# Reading a minibinder's interface with a DUF1844 protein

The target, a DUF1844 domain-containing protein from Actinomycetota: MAKEDKKKKKKVTKGDGEDKELKDKFMKENQGGKEEGTRESEEEMIKKLQEEIDKLTTRDIITQMMMSLSSLAYKKMGIPIGVNDKYKDKQQAKLAIDAFDALLKVLMDEISAGEKENLKSSLSNLQINFVKAFS

The starting minibinder, 78 residues long: GKEEAKEELRSILQKVVATPPDMEKLNKIVEELREVVRENAIALGVDEPMVSDQLNMISSSPPRSARRLLFSLVMELL

In silico complex, binder last:
Amino acid sequence: MAKEDKKKKKKVTKGDGEDKELKDKFMKENQGGKEEGTRESEEEMIKKLQEEIDKLTTRDIITQMMMSLSSLAYKKMGIPIGVNDKYKDKQQAKLAIDAFDALLKVLMDEISAGEKENLKSSLSNLQINFVKAFS
Amino acid sequence: GKEEAKEELRSILQKVVATPPDMEKLNKIVEELREVVRENAIALGVDEPMVSDQLNMISSSPPRSARRLLFSLVMELL
């Protein structure tokens, strides 16, 4: 019986390594409380997740990129205070916000009015926090 | 505090994986997560308004994308 512990050292990359990293992380988080049926159920859930990932469109990927840029922008603004202070970097925060804005412009004609309003609100909040963080 | 918030996040993660790409069902989970984050943002070390904005993006997404984004957000919070 070879019990193979896994060793993984893969950077997160969109499109290639993300699916594997997600599966590995999910399995890791759920190993503590296992039952016989739980293991089979988790494998079916992973298969179902993979099928959904295979159906992602360019619009879906752009939305994921915008969420990542938003998280990065807040980090580079040093938010929350006391958590991200050491990452504070005005130039990088501005770049992340500008990239978010550019992607929003690309999506403008592809999305509903409700989606548009939510993304514009997110941009406004980023810009407000940028001013607060660097004033 | 933090460990209790993480247990709630693990429960939410299980719900996300078990839920089909149906926005009414997914939005119930979104609101559950919003409340967990609102109550536990300090313990989790996250900016509550930022997570709220991401949840709004998720709720506006097509169901396939929303489920994947919600899963990814919960994993990031863990």
């Amino acid at each position: 019986m070879a019990k193979e512990d896994k060793k993984k050292k893969k950077k997160v990359t969109k499109g290639d390594g993300e699916d594997k990293e997600l599966k590995d992380k999910f399995m890791k988080e759920n190993q503590g409380g296992k039952e016989e049926g739980t293991r089979e159920s988790e494998e079916e859930m992973i298969k179902k997740l993979q099928e959904e990932i295979d159906k992602l469109t360019t619009r879906d990927i752009i939305t994921q990129m915008m969420m990542s840029l938003s998280s990065l922008a807040y980090k580079k603004m040093g938010i929350p205070i006391g958590v991200n202070d050491k990452y504070k970097d005005k130039q990088q925060a501005k770049l992340a916000i500008d990239a978010f804005d550019a992607l929003l412009k690309v999506l403008m004609d592809e999305i509903s009015a409700g989606e548009k309003e939510n993304l514009k609100s997110s941009l406004s909040n980023l810009q407000i926090n940028f001013v607060k963080a660097f004033s | 505090g933090k460990e209790e918030a993480k247990e709630e996040l693990r429960s939410i993660l299980q719900k996300v994986v078990a839920t089909p790409p149906d926005m009414e069902k997914l939005n119930k989970i979104v609101e559950e997560l919003r409340e967990v984050v609102r109550e536990n943002a300090i313990a989790l070390g996250v900016d509550e308004p930022m997570v709220s904005d991401q949840l709004n993006m998720i709720s506006s997404s097509p169901p396939r994308s929303a489920r994947r984004l919600l899963f990814s957000l919960v994993m990031e919070l863990l």

The site is mostly helical. The binder's third helix lies against target Met67, Tyr74 and Asn125, its fourth runs past target Leu56 and Gln64, and its first reaches target Phe26 and Met45. All structures and outcomes here come from computation, not experiment.

## 1. D47G

Binder Asp47, in a loop, rests against target Ile79 and Pro80. Would D47G hurt the binder's grip?

Prediction: No, binding should hold about steady. Glycine only grazes Pro80, suggesting that the aspartate's packing is dispensable. The starting design remains the parent sequence, which changes only when a variant improves on it.

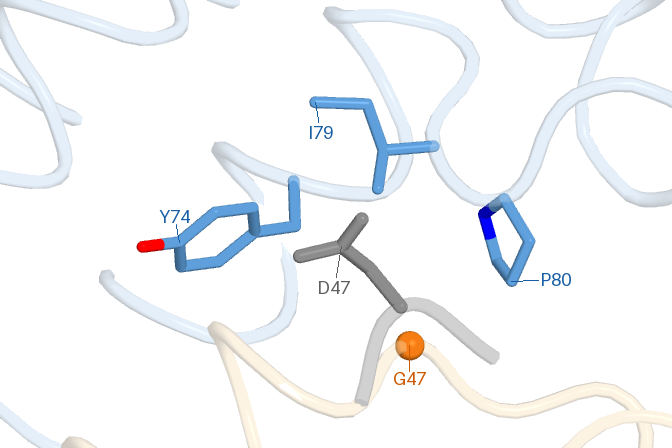
D47G beside target Tyr74, Ile79 and Pro80, with the old side chain gray, the new residue orange and the target blue. Each close-up shows one of several predicted models, with close polar atoms joined by dashes; the text follows the consensus of the predictions, so the two can differ.

## 2. R67D

Binder Arg67, on helix 4, just brushes target Lys48 and Glu52. Does R67D leave binding unchanged?

Prediction: Yes, essentially unchanged. Aspartate finds no lasting contact and the binder shifts position. The arginine probably contributes little.

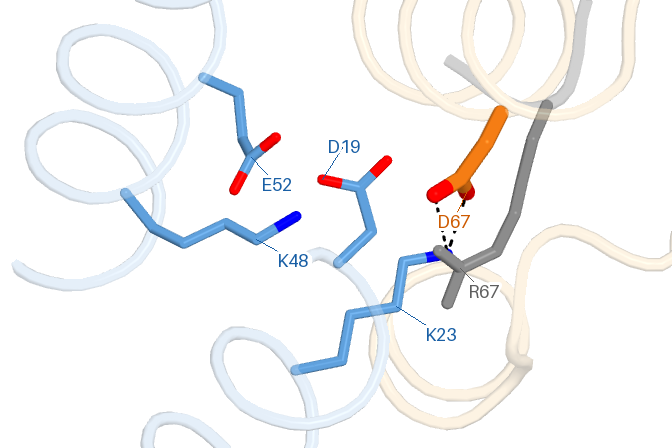
R67D with target Lys48 and Glu52.

## 3. S60L

Binder Ser60, on helix 3, touches target Glu115 and hydrogen-bonds to Asn118. Does S60L leave the target bound more firmly?

Prediction: No, far less firmly. No reliable bound arrangement emerges. Leucine lacks the hydroxyl and may crowd this polar spot.

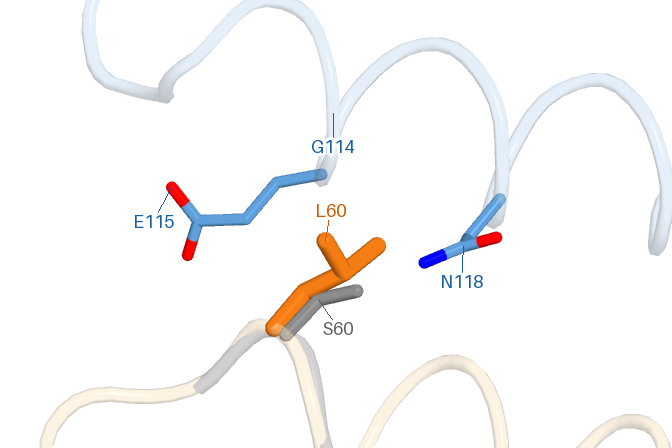
S60L, overlaid on the parent's pose, with target Gly114, Glu115 and Asn118.

## 4. R67K

Return to binder Arg67, at the fringe of target Lys48 and Glu52. Would R67K hurt the grip?

Prediction: No, it should improve it greatly. Lysine packs against Glu52 and forms a salt bridge with it, apparently placing the same charge more usefully. This variant becomes the parent sequence.

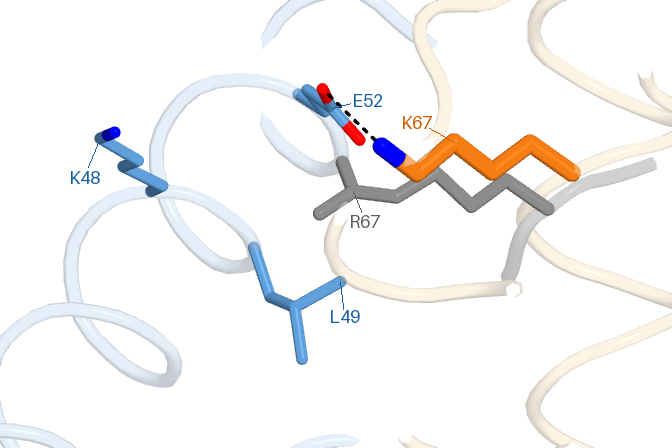
R67K with target Lys48, Leu49 and Glu52.

## 5. M50V

Binder Met50, on helix 3, leans on target Tyr74. Does M50V leave binding unchanged?

Prediction: No, binding drops sharply. Valine still touches Tyr74, though binder Asn56 loses a backbone hydrogen bond to target Asn118. The contacts do not fully explain the drop; short, branched valine may suit this helix poorly.

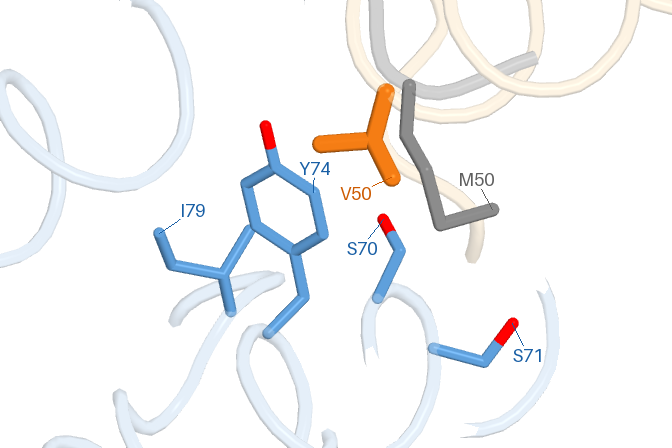
M50V with target Ser71, Tyr74 and Ile79.

## 6. R68K

Binder Arg68, on helix 4, lies against target Ile53, Leu56 and Gln64, hydrogen-bonds to Gln64 and forms a salt bridge with Asp19. What do you think: does R68K hold the target more firmly?

Prediction: No, much less firmly. Lysine keeps only the Ile53 and Leu56 contacts. Its slim tip may cover this surface less well than arginine's broad, flat end.

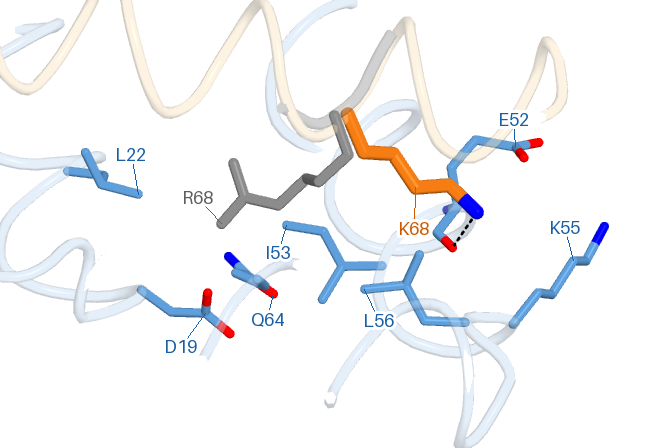
R68K with target Asp19, Ile53, Leu56 and Gln64.

## 7. Q54T

Binder Gln54, on helix 3, presses on target Met67 and hydrogen-bonds to that residue's backbone and to Ser71. Would Q54T hurt the grip?

Prediction: Yes, it should weaken binding severely. The binder has no convincing placement, plausibly because threonine is too short to reach those partners.

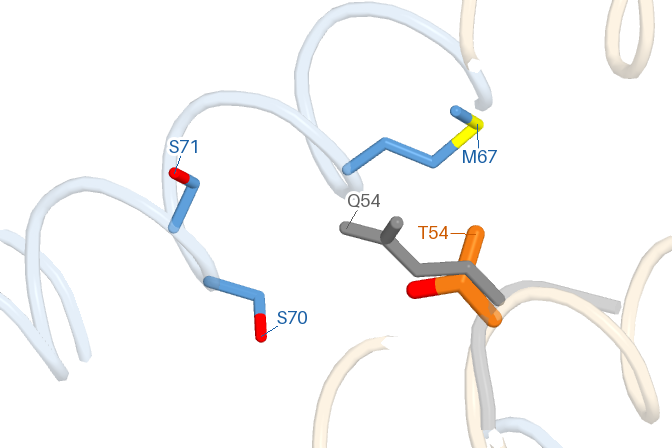
Q54T with target Met67, Ser70 and Ser71.

## 8. D53T, S65M and M75G

On binder helix 3, Asp53 hydrogen-bonds to target Asn125. On helix 4, Ser65 touches target Asp60, and Met75 meets target Leu22, Lys25 and Phe26. Do D53T, S65M and M75G together leave binding unchanged?

Prediction: No, binding falls steeply, and the complex's geometry becomes uncertain. Lost contacts or glycine's tendency to loosen helices could contribute, but no single mutation can be blamed.

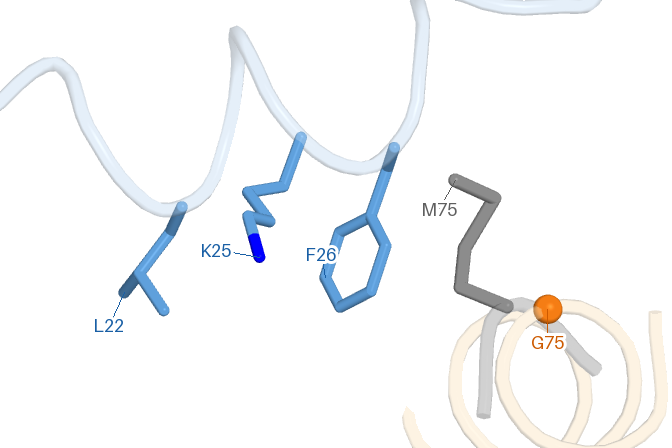
M75G with target Leu22, Lys25 and Phe26.

## 9. M57S

Binder Met57, on helix 3, nestles against target Met67 and Leu119. Does M57S hold the target more firmly than the parent sequence does?

Prediction: No, far less firmly. There is no dependable fit, probably because small, polar serine leaves this hydrophobic patch unfilled.

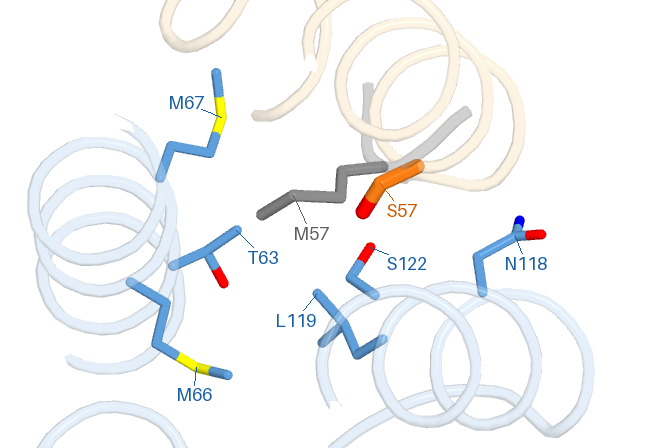
M57S with target Thr63, Met67 and Leu119.

## 10. V17I, S61T and R68W

Binder Val17, on helix 1, touches target Met45, and binder Ser61, in a loop, skims target Thr63 and Glu115. Binder Arg68 engages target Asp19, Ile53, Leu56 and Gln64. Would V17I, S61T and R68W together hurt the grip?

Prediction: No, binding should stay about level. Isoleucine adds target Phe26, threonine stays peripheral, and tryptophan keeps Ile53 and Leu56. The Asp19 salt bridge seems dispensable, although the mutations could offset one another.

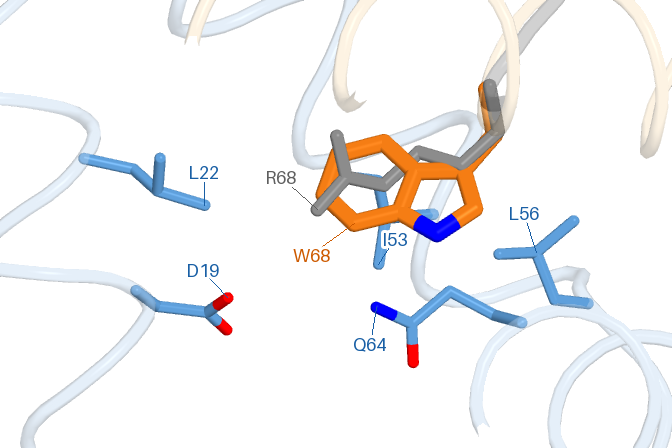
R68W with target Asp19, Ile53, Leu56 and Gln64.

## 11. R68F

Binder Arg68 still spans target Asp19, Ile53, Leu56 and Gln64. Does R68F leave binding unchanged?

Prediction: No, binding goes up. Phenylalanine lies on Leu56 and Gln64 without arginine's polar bonds, suggesting that a flat packing face matters more here than charge. R68F joins R67K in the parent sequence.

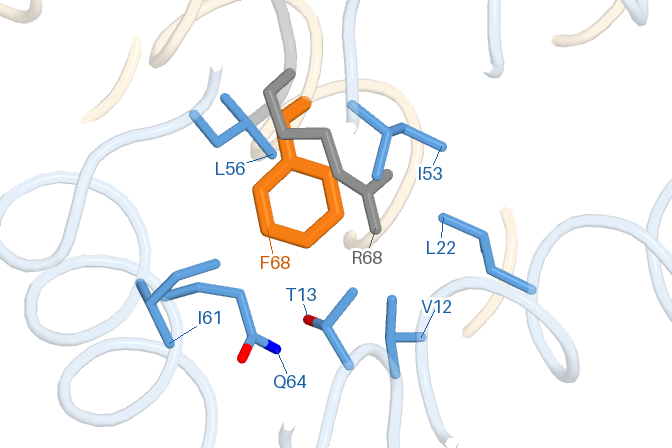
R68F with target Leu56, Ile61 and Gln64.

## 12. F71Y

Binder Phe71, on helix 4, contacts target Leu49. Would you expect F71Y to hold the target more firmly?

Prediction: No, about as firmly. Tyrosine has no persistent target contact, so the Leu49 packing appears to matter little.

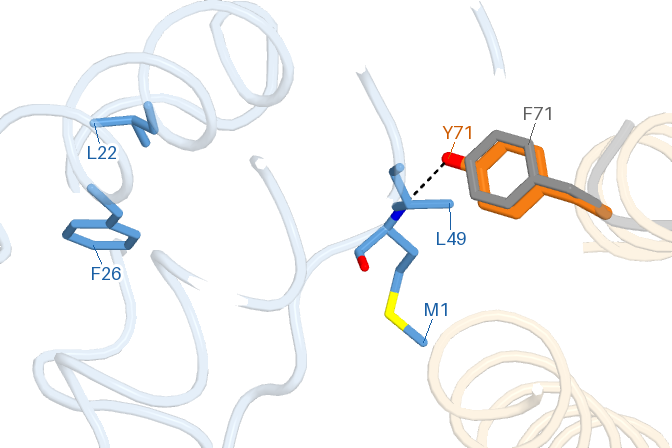
F71Y with target Leu22, Phe26 and Leu49.

## 13. P49Q

Binder Pro49, on helix 3, has no regular partner on the target. Would P49Q hurt the grip?

Prediction: No, binding should hold roughly steady. Glutamine touches target Asn125 and hydrogen-bonds to Asn129, perhaps only repaying the cost of shedding water.

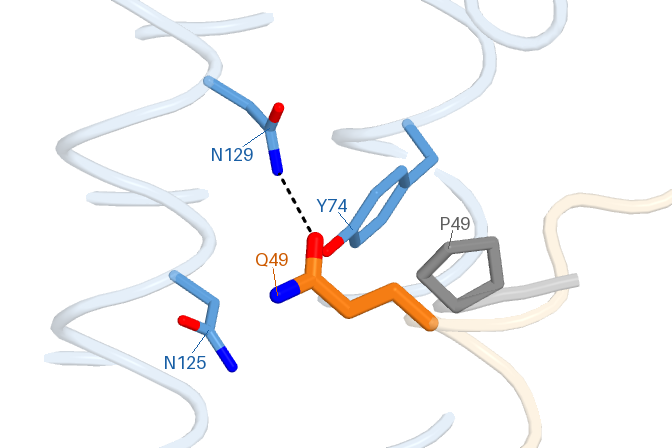
P49Q with target Tyr74, Asn125 and Asn129.

## 14. S65R

Binder Ser65 sits against target Asp60. Does S65R leave binding unchanged?

Prediction: Yes, about unchanged. Arginine packs along target Arg59, Asp60 and Thr63 and forms salt bridges with Asp60 and Glu115. Repulsion from Arg59 may cancel the benefit.

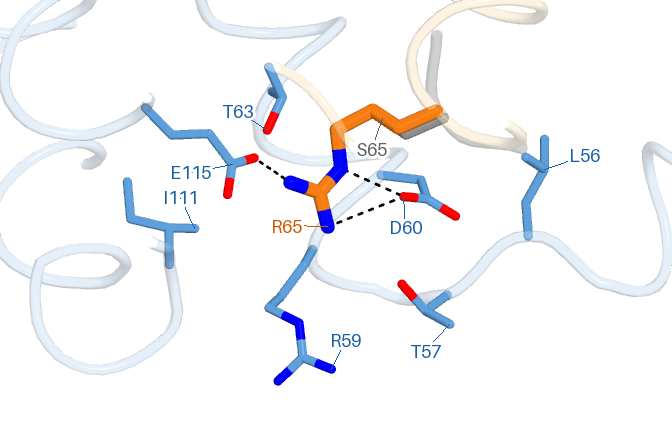
S65R with target Arg59, Asp60, Thr63 and Glu115.

## 15. D47S, P49Q and S65R

In the parent sequence, Asp47 touches target Ile79 and Pro80, Pro49 lacks a steady partner, and Ser65 meets target Asp60. Do D47S, P49Q and S65R together leave the target bound more firmly?

Prediction: Yes, more firmly. Serine rests on target Tyr74, glutamine hydrogen-bonds to Tyr74, Asn125 and Asn129, and arginine again bridges Asp60 and Glu115. Binder Ile42 also reaches target Pro80. Neither P49Q nor S65R helps alone and D47S is never tried singly, so the credit goes to the set. All three enter the parent sequence.

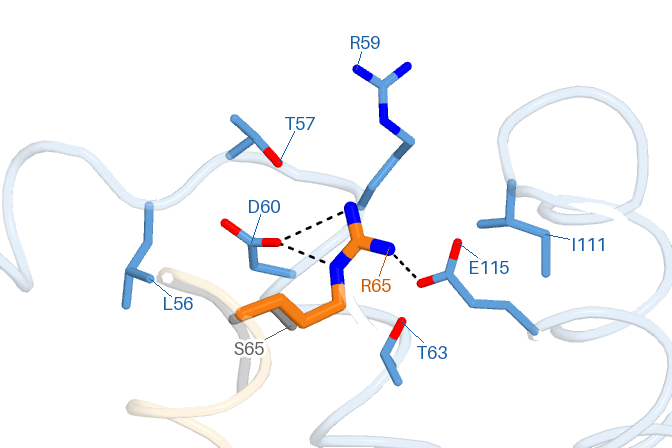
S65R in the combined variant, with target Arg59, Asp60 and Glu115.

## 16. Q54H

Binder Gln54 still hydrogen-bonds to target Ser71 and the Met67 backbone. Would Q54H hurt the grip?

Prediction: No, binding should stay much the same. Histidine preserves both bonds and the packing against Met67, probably because it has the reach that threonine lacks.

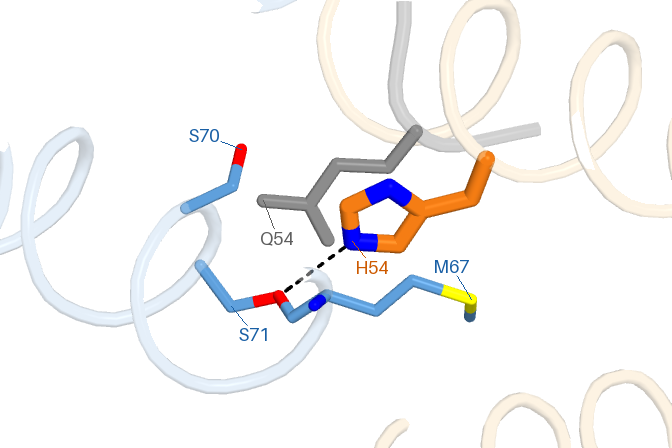
Q54H with target Met67, Ser70 and Ser71.

## 17. V46F

Binder Val46, in a loop, scarcely reaches target Pro80. Does V46F leave binding unchanged?

Prediction: Yes, roughly unchanged. Phenylalanine also only grazes Pro80, so its extra bulk seems to go unused.

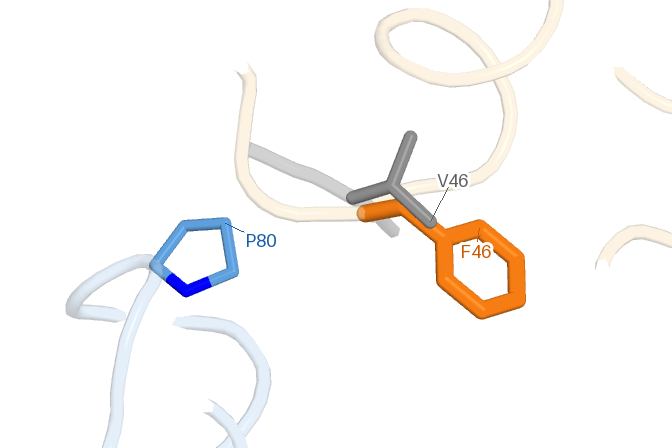
V46F beside target Pro80, with the parent overlaid on the variant's pose.

## What the target asks of a binder

The best design carries D47S, P49Q, S65R, R67K and R68F, and is predicted to bind far better than the starting design, with a confidently modelled interface.

Its sequence: GKEEAKEELRSILQKVVATPPDMEKLNKIVEELREVVRENAIALGVSEQMVSDQLNMISSSPPRRAKFLLFSLVMELL

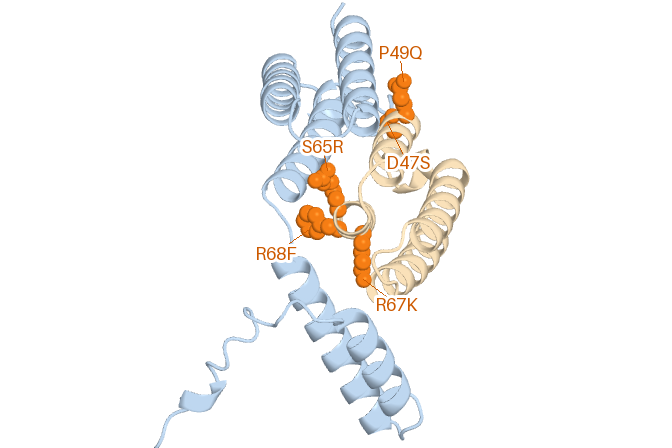
The final complex, with the target pale blue, the binder pale orange and the mutated side chains as orange spheres.

Binder helix 3 appears to carry the core of the interface. The predictions favor long hydrophobic methionines at 50 and 57, facing target Tyr74 and Leu119, and a small polar serine at 60 beside target Asn118. Position 54 accepts glutamine or histidine, both of which reach target Ser71 and the Met67 backbone.

On helix 4, they favor lysine at 67, paired with target Glu52, and phenylalanine at 68, over target Leu56 and Gln64. Binder Ser47, Gln49 and Arg65 are favored as a group, while positions 46 and 71 tolerate the mutations tried.

The predictions argue against shortening the side chains at binder positions 50, 54 and 57, putting leucine at 60 or lysine at 68, and combining D53T, S65M and M75G.